The target is a bacterial dinitrogenase iron-molybdenum cofactor biosynthesis domain-containing protein.

Target sequence: MKYQPVDPPRVFQVGFRAPVLLRDCARIELAPDEQVTFVTNSGAEYDVVRKDWGFYATPSLNGRLQQFGLRAVLVRNELAKFYILLVESGKEAAFQQYVEQEGLKLICWLDSTSALKRLQNLILET

Starting nanobody, numbered sequentially along the chain: EVQLVESGGGLVQAGGSLRLSCAASGFTISDFQTTWYRQAPGKEREWVAAIFTNGGTVYADSVKGRFTISRDNSKNTVYLQMNSLKPEDTAVYYCNVHVNLGLGDYEEYWGQGTQVTVSS

This is the structural model for those sequences.
Amino acid sequence: MKYQPVDPPRVFQVGFRAPVLLRDCARIELAPDEQVTFVTNSGAEYDVVRKDWGFYATPSLNGRLQQFGLRAVLVRNELAKFYILLVESGKEAAFQQYVEQEGLKLICWLDSTSALKRLQNLILET
Amino acid sequence: EVQLVESGGGLVQAGGSLRLSCAASGFTISDFQTTWYRQAPGKEREWVAAIFTNGGTVYADSVKGRFTISRDNSKNTVYLQMNSLKPEDTAVYYCNVHVNLGLGDYEEYWGQGTQVTVSS
Repeated sequence: MKYQPVDPPRVFQVGFRAPVLLRDCARIELAPDEQVTFVTNSGAEYDVVRKDWGFYATPSLNGRLQQFGLRAVLVRNELAKFYILLVESGKEAAFQQYVEQEGLKLICWLDSTSALKRLQNLILET
Repeated sequence: EVQLVESGGGLVQAGGSLRLSCAASGFTISDFQTTWYRQAPGKEREWVAAIFTNGGTVYADSVKGRFTISRDNSKNTVYLQMNSLKPEDTAVYYCNVHVNLGLGDYEEYWGQGTQVTVSS
């Protein structure tokens, strides 16, 4: 793995209604089959795995990701851009405030087998 | 068409000053963050200074106190005033605009660069 810290971090304005300064702290180059794990202060975590064709962006949505304290959700913003966000278990109220503040539309949670099977069935029937 | 055109580069003796301009067309430059980068021969491009939509500024440690970024909305132009120039400041200077798309998502636009050469 090649780790290139940026000091001081690059700073970007992000957010529409409550702008914040995002700090871009490093570039990380992973070789195929290398992994990086990201953690929160409360111990929630997920990992990204490099492959020669791309990345595994998360662990299993309804398995290891959930077990490590993160819930995947599909949202859309006012510009019709779609995102998967990882919400820390127990912080859903703070997330709901963010959704309202930024004008996001919550499409669906992707964090349970039943939800994912319903999505699969809808796609396969059409 | 969105364009950024840098100008104001040149040859200057150490201790001298230059003012770089980044003129924007096809959009309003004050709606977005502008960042100056530079790239010396054989080195990676590095950020130098940024001005945010609210007018706030940040500088890399290597240029603090010597460089000032500013914006003139009537001319749709961002400037980099470079004082007390050193040979280490020799580089191609690039203007970058960061277009916020929400949720940390963005697009970037780059100018073609302007050469600054500082002789000892």

All structures and outcomes described here are computed predictions, and none has been tested in the laboratory.

## Variant 1: Leu103Met and Glu107Leu

With Leu103Met and Glu107Leu in CDR3, the nanobody is predicted to bind more tightly and becomes the reference, the design on which further replacements are made. Leu103 lies against target Asn77, Tyr83, Leu85 and Leu104. Methionine trades Asn77 for target Tyr98, and its backbone gains hydrogen bonds to target Gly15 and Glu102. Binder Asn100 also picks up target Phe16. Position 107 makes no lasting contact either way, so the flexible methionine is the likelier cause, though it is not tested alone.

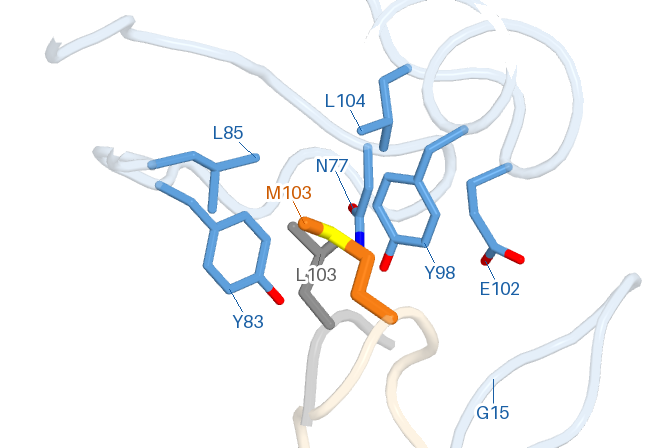
Leu103Met among target Gly15, Tyr83, Tyr98, Glu102 and Leu104, with the old side chain gray, the new one orange and target residues blue. The close-ups each come from a single predicted structure, whose polar contacts are dashed; the text follows the consensus of the predictions, so the two can differ.

## Variant 2: Phe52Gly and Gly102Glu

Pairing Phe52Gly in CDR2 with Gly102Glu in CDR3 is predicted to be very harmful. No reliable binding arrangement emerges. Glycine removes the ring that covers target Val11, Gln13 and Leu21, while glutamate adds bulk and charge where Gly102 grazes target Gly15 and Phe16. Either could be responsible.

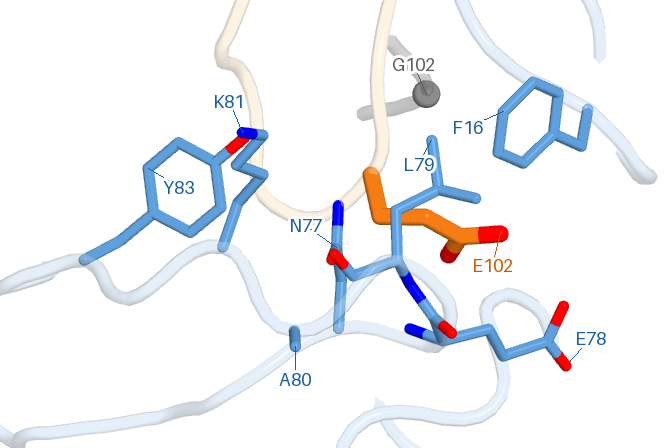
Gly102Glu, overlaid on the reference pose, near target Phe16, Asn77, Lys81 and Tyr83.

## Variant 3: Gly104Val and Tyr106Arg

The CDR3 replacements Gly104Val and Tyr106Arg are predicted to be helpful together, and both enter the reference. Valine, like glycine, only brushes target Val14 and Leu22, and arginine takes over tyrosine's place against target Phe12 and Val14.

The larger changes lie nearby. Binder His98 gains packing and a backbone-directed hydrogen bond at target Gln13, and Asn100 settles against target Gly15. Meanwhile, Met103 leaves target Leu85 and Tyr98, and Glu108 loses a salt bridge to target Arg10. The loop may sit better overall, but neither replacement can be credited separately.

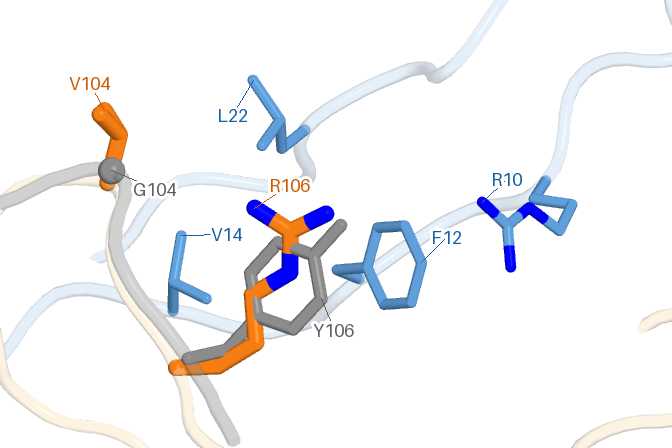
Gly104Val and Tyr106Arg beside target Arg10, Phe12, Val14 and Leu22.

## Variant 4: Met103Ile

The Met103Ile variant is predicted to bind more weakly, so methionine stays. Isoleucine keeps the backbone bond to target Gly15 but exchanges target Asn77 for Tyr98 and Glu102, and binder Leu101 loses target Lys81. A branch close to the backbone may suit this site less well than an unbranched chain.

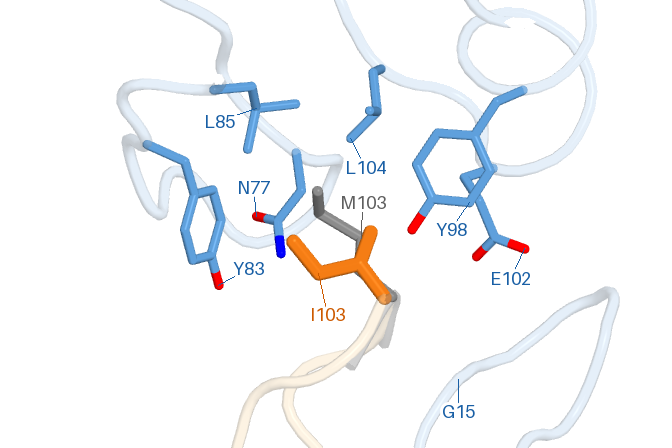
Met103Ile with target Gly15, Asn77, Tyr83, Tyr98 and Glu102.

## Variant 5: Asn100Thr

Asn100Thr, in CDR3, is predicted to be severely harmful. Asparagine lies along target Val14, Gly15 and Phe16 and hydrogen-bonds to the Gly15 backbone. With threonine, the nanobody cannot be placed with confidence. Its shorter, branched side chain probably cannot reproduce that fit.

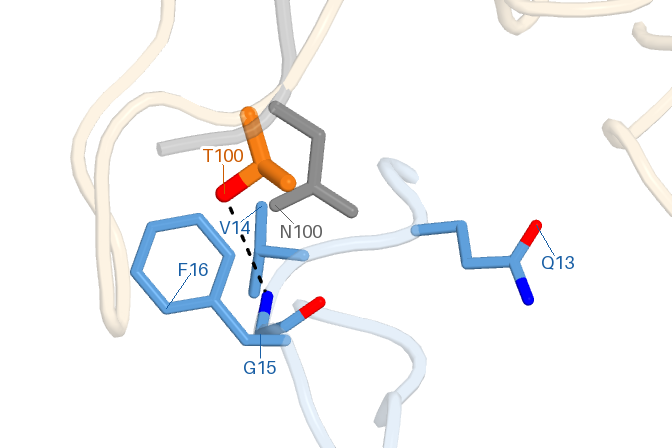
Asn100Thr beside target Gln13, Val14, Gly15 and Phe16.

## Variant 6: Leu101Tyr and Val104Ile

With Leu101Tyr and Val104Ile, the design is predicted to bind far more weakly. In the reference, Leu101 rests on target Lys81 and bonds through its backbone to target Asn77, while Val104 skims target Val14 and Leu22. The larger side chains may crowd CDR3, but the modelled complex is too uncertain to show how.

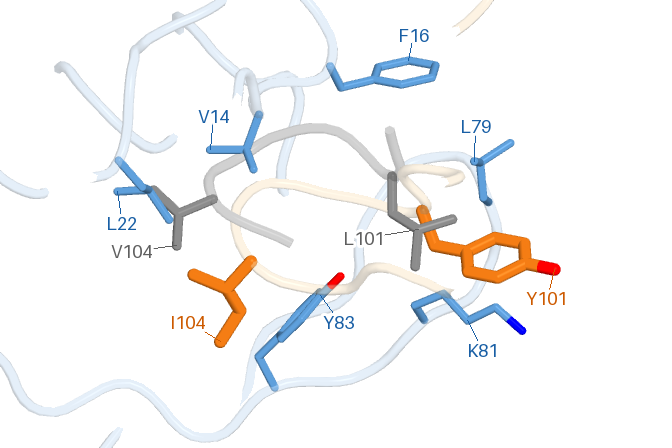
Leu101Tyr and Val104Ile near target Val14, Leu22, Leu79 and Lys81.

## Variant 7: Asn100Val and Gly102Met

Combining Asn100Val with Gly102Met is predicted to be very harmful and leaves no dependable pose. Valine's side chain cannot hydrogen-bond to target Gly15, and methionine needs room beside target Gly15 and Phe16 that glycine does not. Both may contribute.

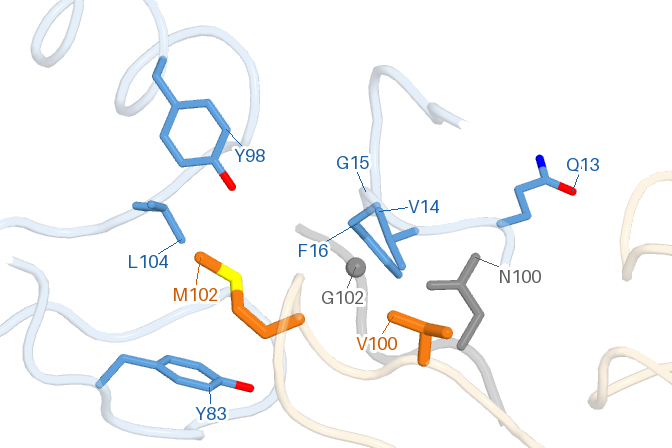
Asn100Val and Gly102Met with target Val14, Gly15, Phe16 and Tyr83.

## Variant 8: His98Tyr

His98Tyr, in the binder's CDR3, is predicted to be harmful. Tyrosine still meets target Phe12 but lacks histidine's packing and hydrogen bond with target Gln13. Binder Phe52 also loses target Val11, suggesting that the larger ring disturbs the surrounding fit.

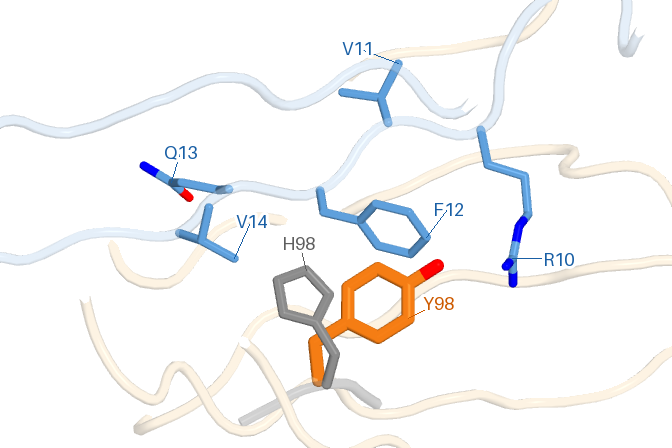
His98Tyr along the target strand from Arg10 to Val14.

## Variant 9: Tyr59Trp

Tyr59Trp in CDR2 is predicted to be harmless but brings no gain, so it is not kept. Tyrosine has no persistent contact, and tryptophan only just reaches target Pro8. The extra surface seems to go largely unused.

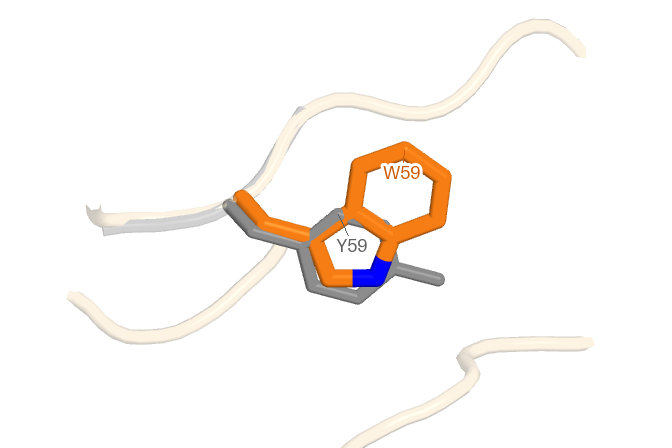
Tyr59Trp, with no target residue near enough to draw.

## Variant 10: Asn100Gln

The nanobody carrying Asn100Gln is predicted to bind much more weakly. No trustworthy complex forms in the prediction, although glutamine keeps the amide and adds just one methylene. The fit against target Val14 to Phe16 apparently depends on length as well as chemistry.

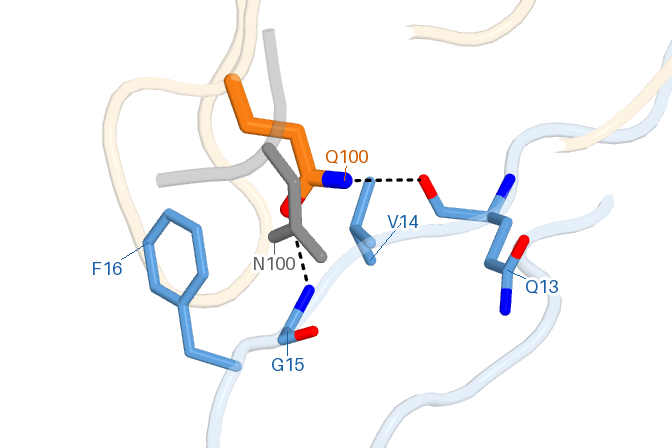
Asn100Gln next to target Gln13, Val14, Gly15 and Phe16.

## Variant 11: Glu108Met

Glu108Met, late in CDR3, is predicted to be helpful and joins the reference. Glutamate makes only glancing contact with target Arg10 and Phe12, whereas methionine packs against Phe12. Binder Gln33 also gains packing with target Gln13. A nonpolar, sulfur-containing chain is plausibly a better partner for an aromatic ring than a carboxylate.

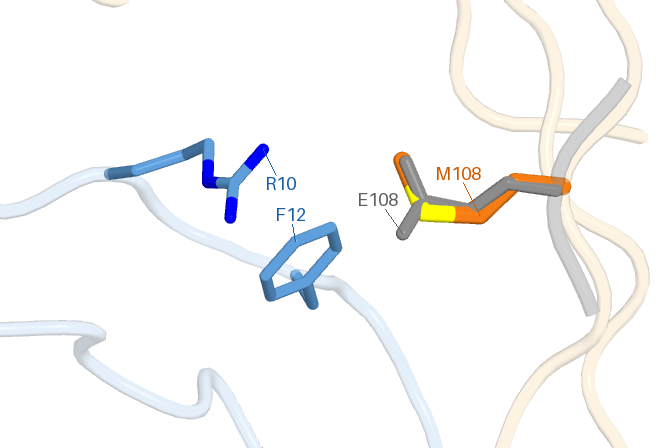
Glu108Met beside target Arg10 and Phe12.

## Variant 12: Val58Leu and Met108Glu

Val58Leu in CDR2, together with the reversal Met108Glu, is predicted to be harmful. Leucine makes a new contact with target Val11, and glutamate still meets target Phe12. However, binder Arg106 now approaches the like-charged target Arg10, framework Glu44 loses its salt bridge to target Arg27, and binder Gln33 and Thr53 stop packing against target Gln13. These costs seem to outweigh the added contact.

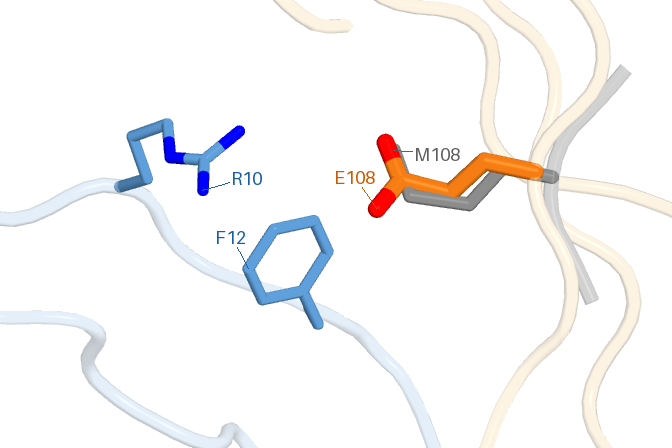
Met108Glu with target Arg10 and Phe12.

## Variant 13: His98Ala

With His98Ala, the design is predicted to bind about as tightly as the reference, which keeps histidine. Alanine still touches target Phe12, although the hydrogen bond to target Gln13 goes, as does binder Gln33's packing there. That bond appears dispensable, so its loss alone is unlikely to explain the His98Tyr result.

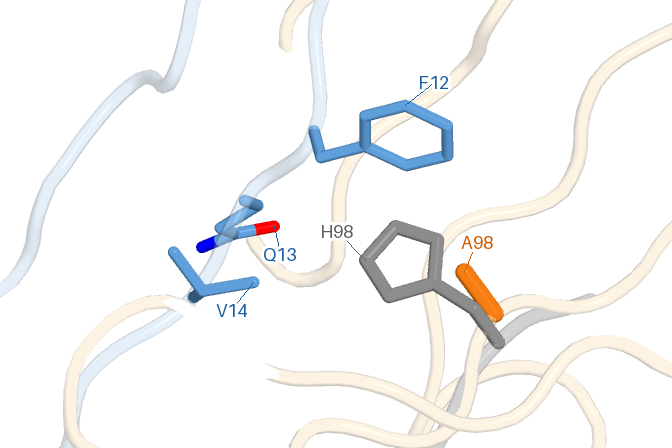
His98Ala near target Phe12, Gln13 and Val14.

## Variant 14: Asn100Ser and Leu101Asn

Asn100Ser plus Leu101Asn is predicted to be strongly harmful, and the nanobody's placement becomes uncertain. Serine may be too short to bond to target Gly15, while asparagine removes the nonpolar surface that Leu101 offers target Lys81. Their effects cannot be separated.

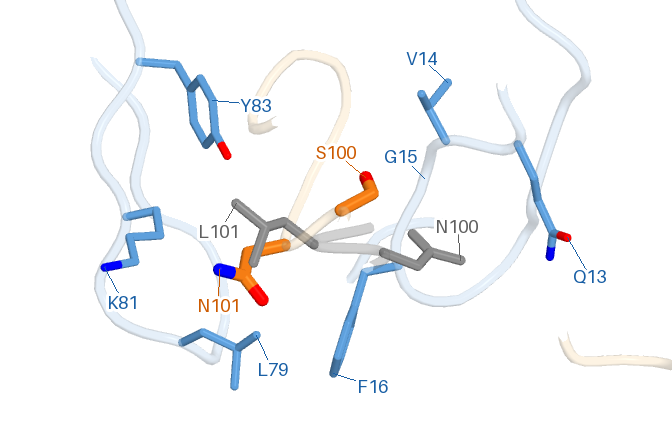
Asn100Ser and Leu101Asn among target Val14, Gly15, Phe16 and Lys81.

## Variant 15: His98Trp and Met103Leu

A design with His98Trp and Met103Leu is predicted to bind far more weakly. Tryptophan retains target Phe12 but not the bond to Gln13. Leucine reaches target Tyr98 while giving up target Asn77, Leu85 and the hydrogen bond to Glu102. Binder Gln33, Phe52 and Thr53 lose packing too, perhaps because the bulky indole shifts the interface, though leucine may share the blame.

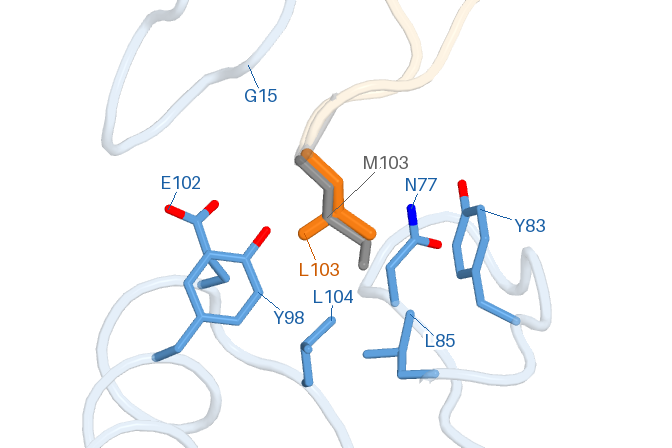
Met103Leu among target Asn77, Tyr83, Leu85, Tyr98 and Glu102.

## Variant 16: Tyr59Ile

Tyr59Ile is predicted to be harmful. Tyrosine's marginal contact with target Pro8 disappears, and binder Leu101, in another loop, loses target Lys81. These small changes do not clearly explain the result.

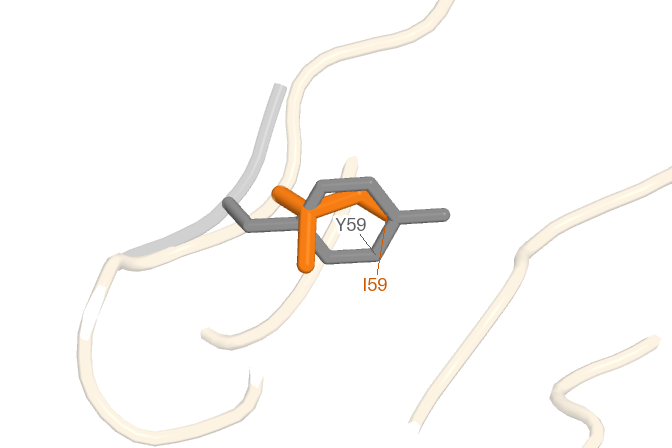
Tyr59Ile, with no target residue within drawing distance.

## Variant 17: Asn54Asp and Met108Glu

With Asn54Asp in CDR2 and Met108Glu, the nanobody is predicted to bind more weakly. Neither residue at position 54 steadily engages the target. Glutamate only grazes target Phe12, and binder Glu44 again loses target Arg27, making the removal of methionine the more plausible cause.

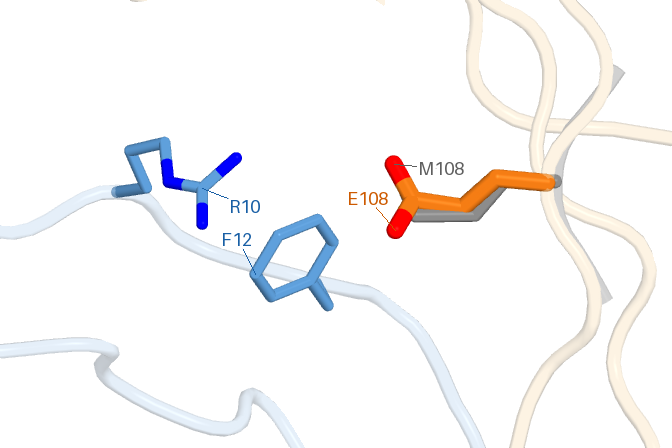
Met108Glu near target Arg10 and Phe12.

## Variant 18: Asn54Asp and His98Ala

Asn54Asp with His98Ala is predicted to be harmless but no improvement, and the reference stands. Aspartate stays off the target, while alanine keeps target Phe12 without the Gln13 bond. Binder Leu101 gains target Leu79 as Gln33 and Thr53 lose packing with target Gln13. Tolerance of Asn54Asp here supports blaming Met108Glu in variant 17.

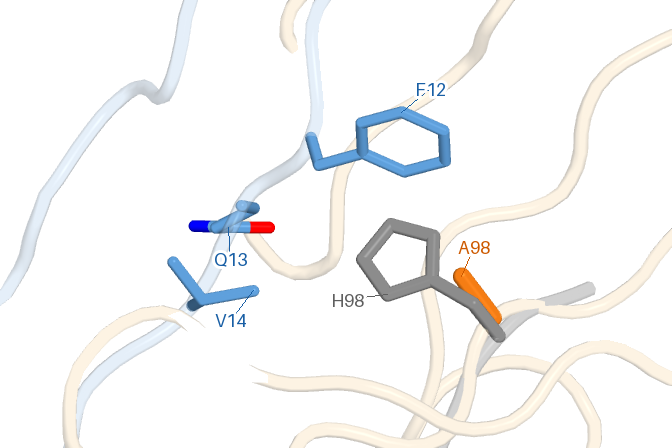
His98Ala alongside target Phe12, Gln13 and Val14.

## The resulting design and what the target favors

The best design is variant 11, carrying Leu103Met, Gly104Val, Tyr106Arg, Glu107Leu and Glu108Met. It is predicted to bind much more tightly than the starting nanobody, with a confidently modelled interface.

Final sequence: EVQLVESGGGLVQAGGSLRLSCAASGFTISDFQTTWYRQAPGKEREWVAAIFTNGGTVYADSVKGRFTISRDNSKNTVYLQMNSLKPEDTAVYYCNVHVNLGMVDRLMYWGQGTQVTVSS

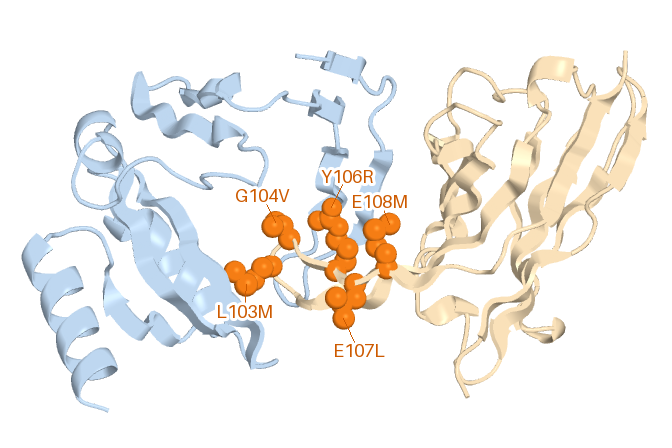
The final complex, with the target pale blue, the binder pale orange and side chains that differ from the start as orange spheres.

The predictions favor a binder that follows the target from Pro8 to Phe16. Framework Trp47 and Tyr37 supply aromatic packing and hydrogen bonds at target Pro8 and Arg10. Polar Gln33 and Thr53 bond to target Gln13, Phe52 covers target Val11 and Leu21, and Glu44 pairs with target Arg27. None of these binder residues is replaced alone, so their roles are inferred from contacts.

CDR3 links that stretch to the patch around target Tyr83, to which binder Asp105 hydrogen-bonds. The clearest preference is asparagine at binder position 100, where even threonine and glutamine are predicted to be very harmful. Flexible, nonpolar methionine is favored at 103, against target Tyr83 and Leu104, and at 108, against target Phe12. Binder Val104 and Arg106 are favored as a pair, and position 98 accepts histidine or alanine.

In the binder, the predictions argue against larger rings at 98, isoleucine at 59 or 103, and glutamate at 108. They also favor keeping Phe52, Leu101 and Gly102, although that evidence comes only from paired replacements.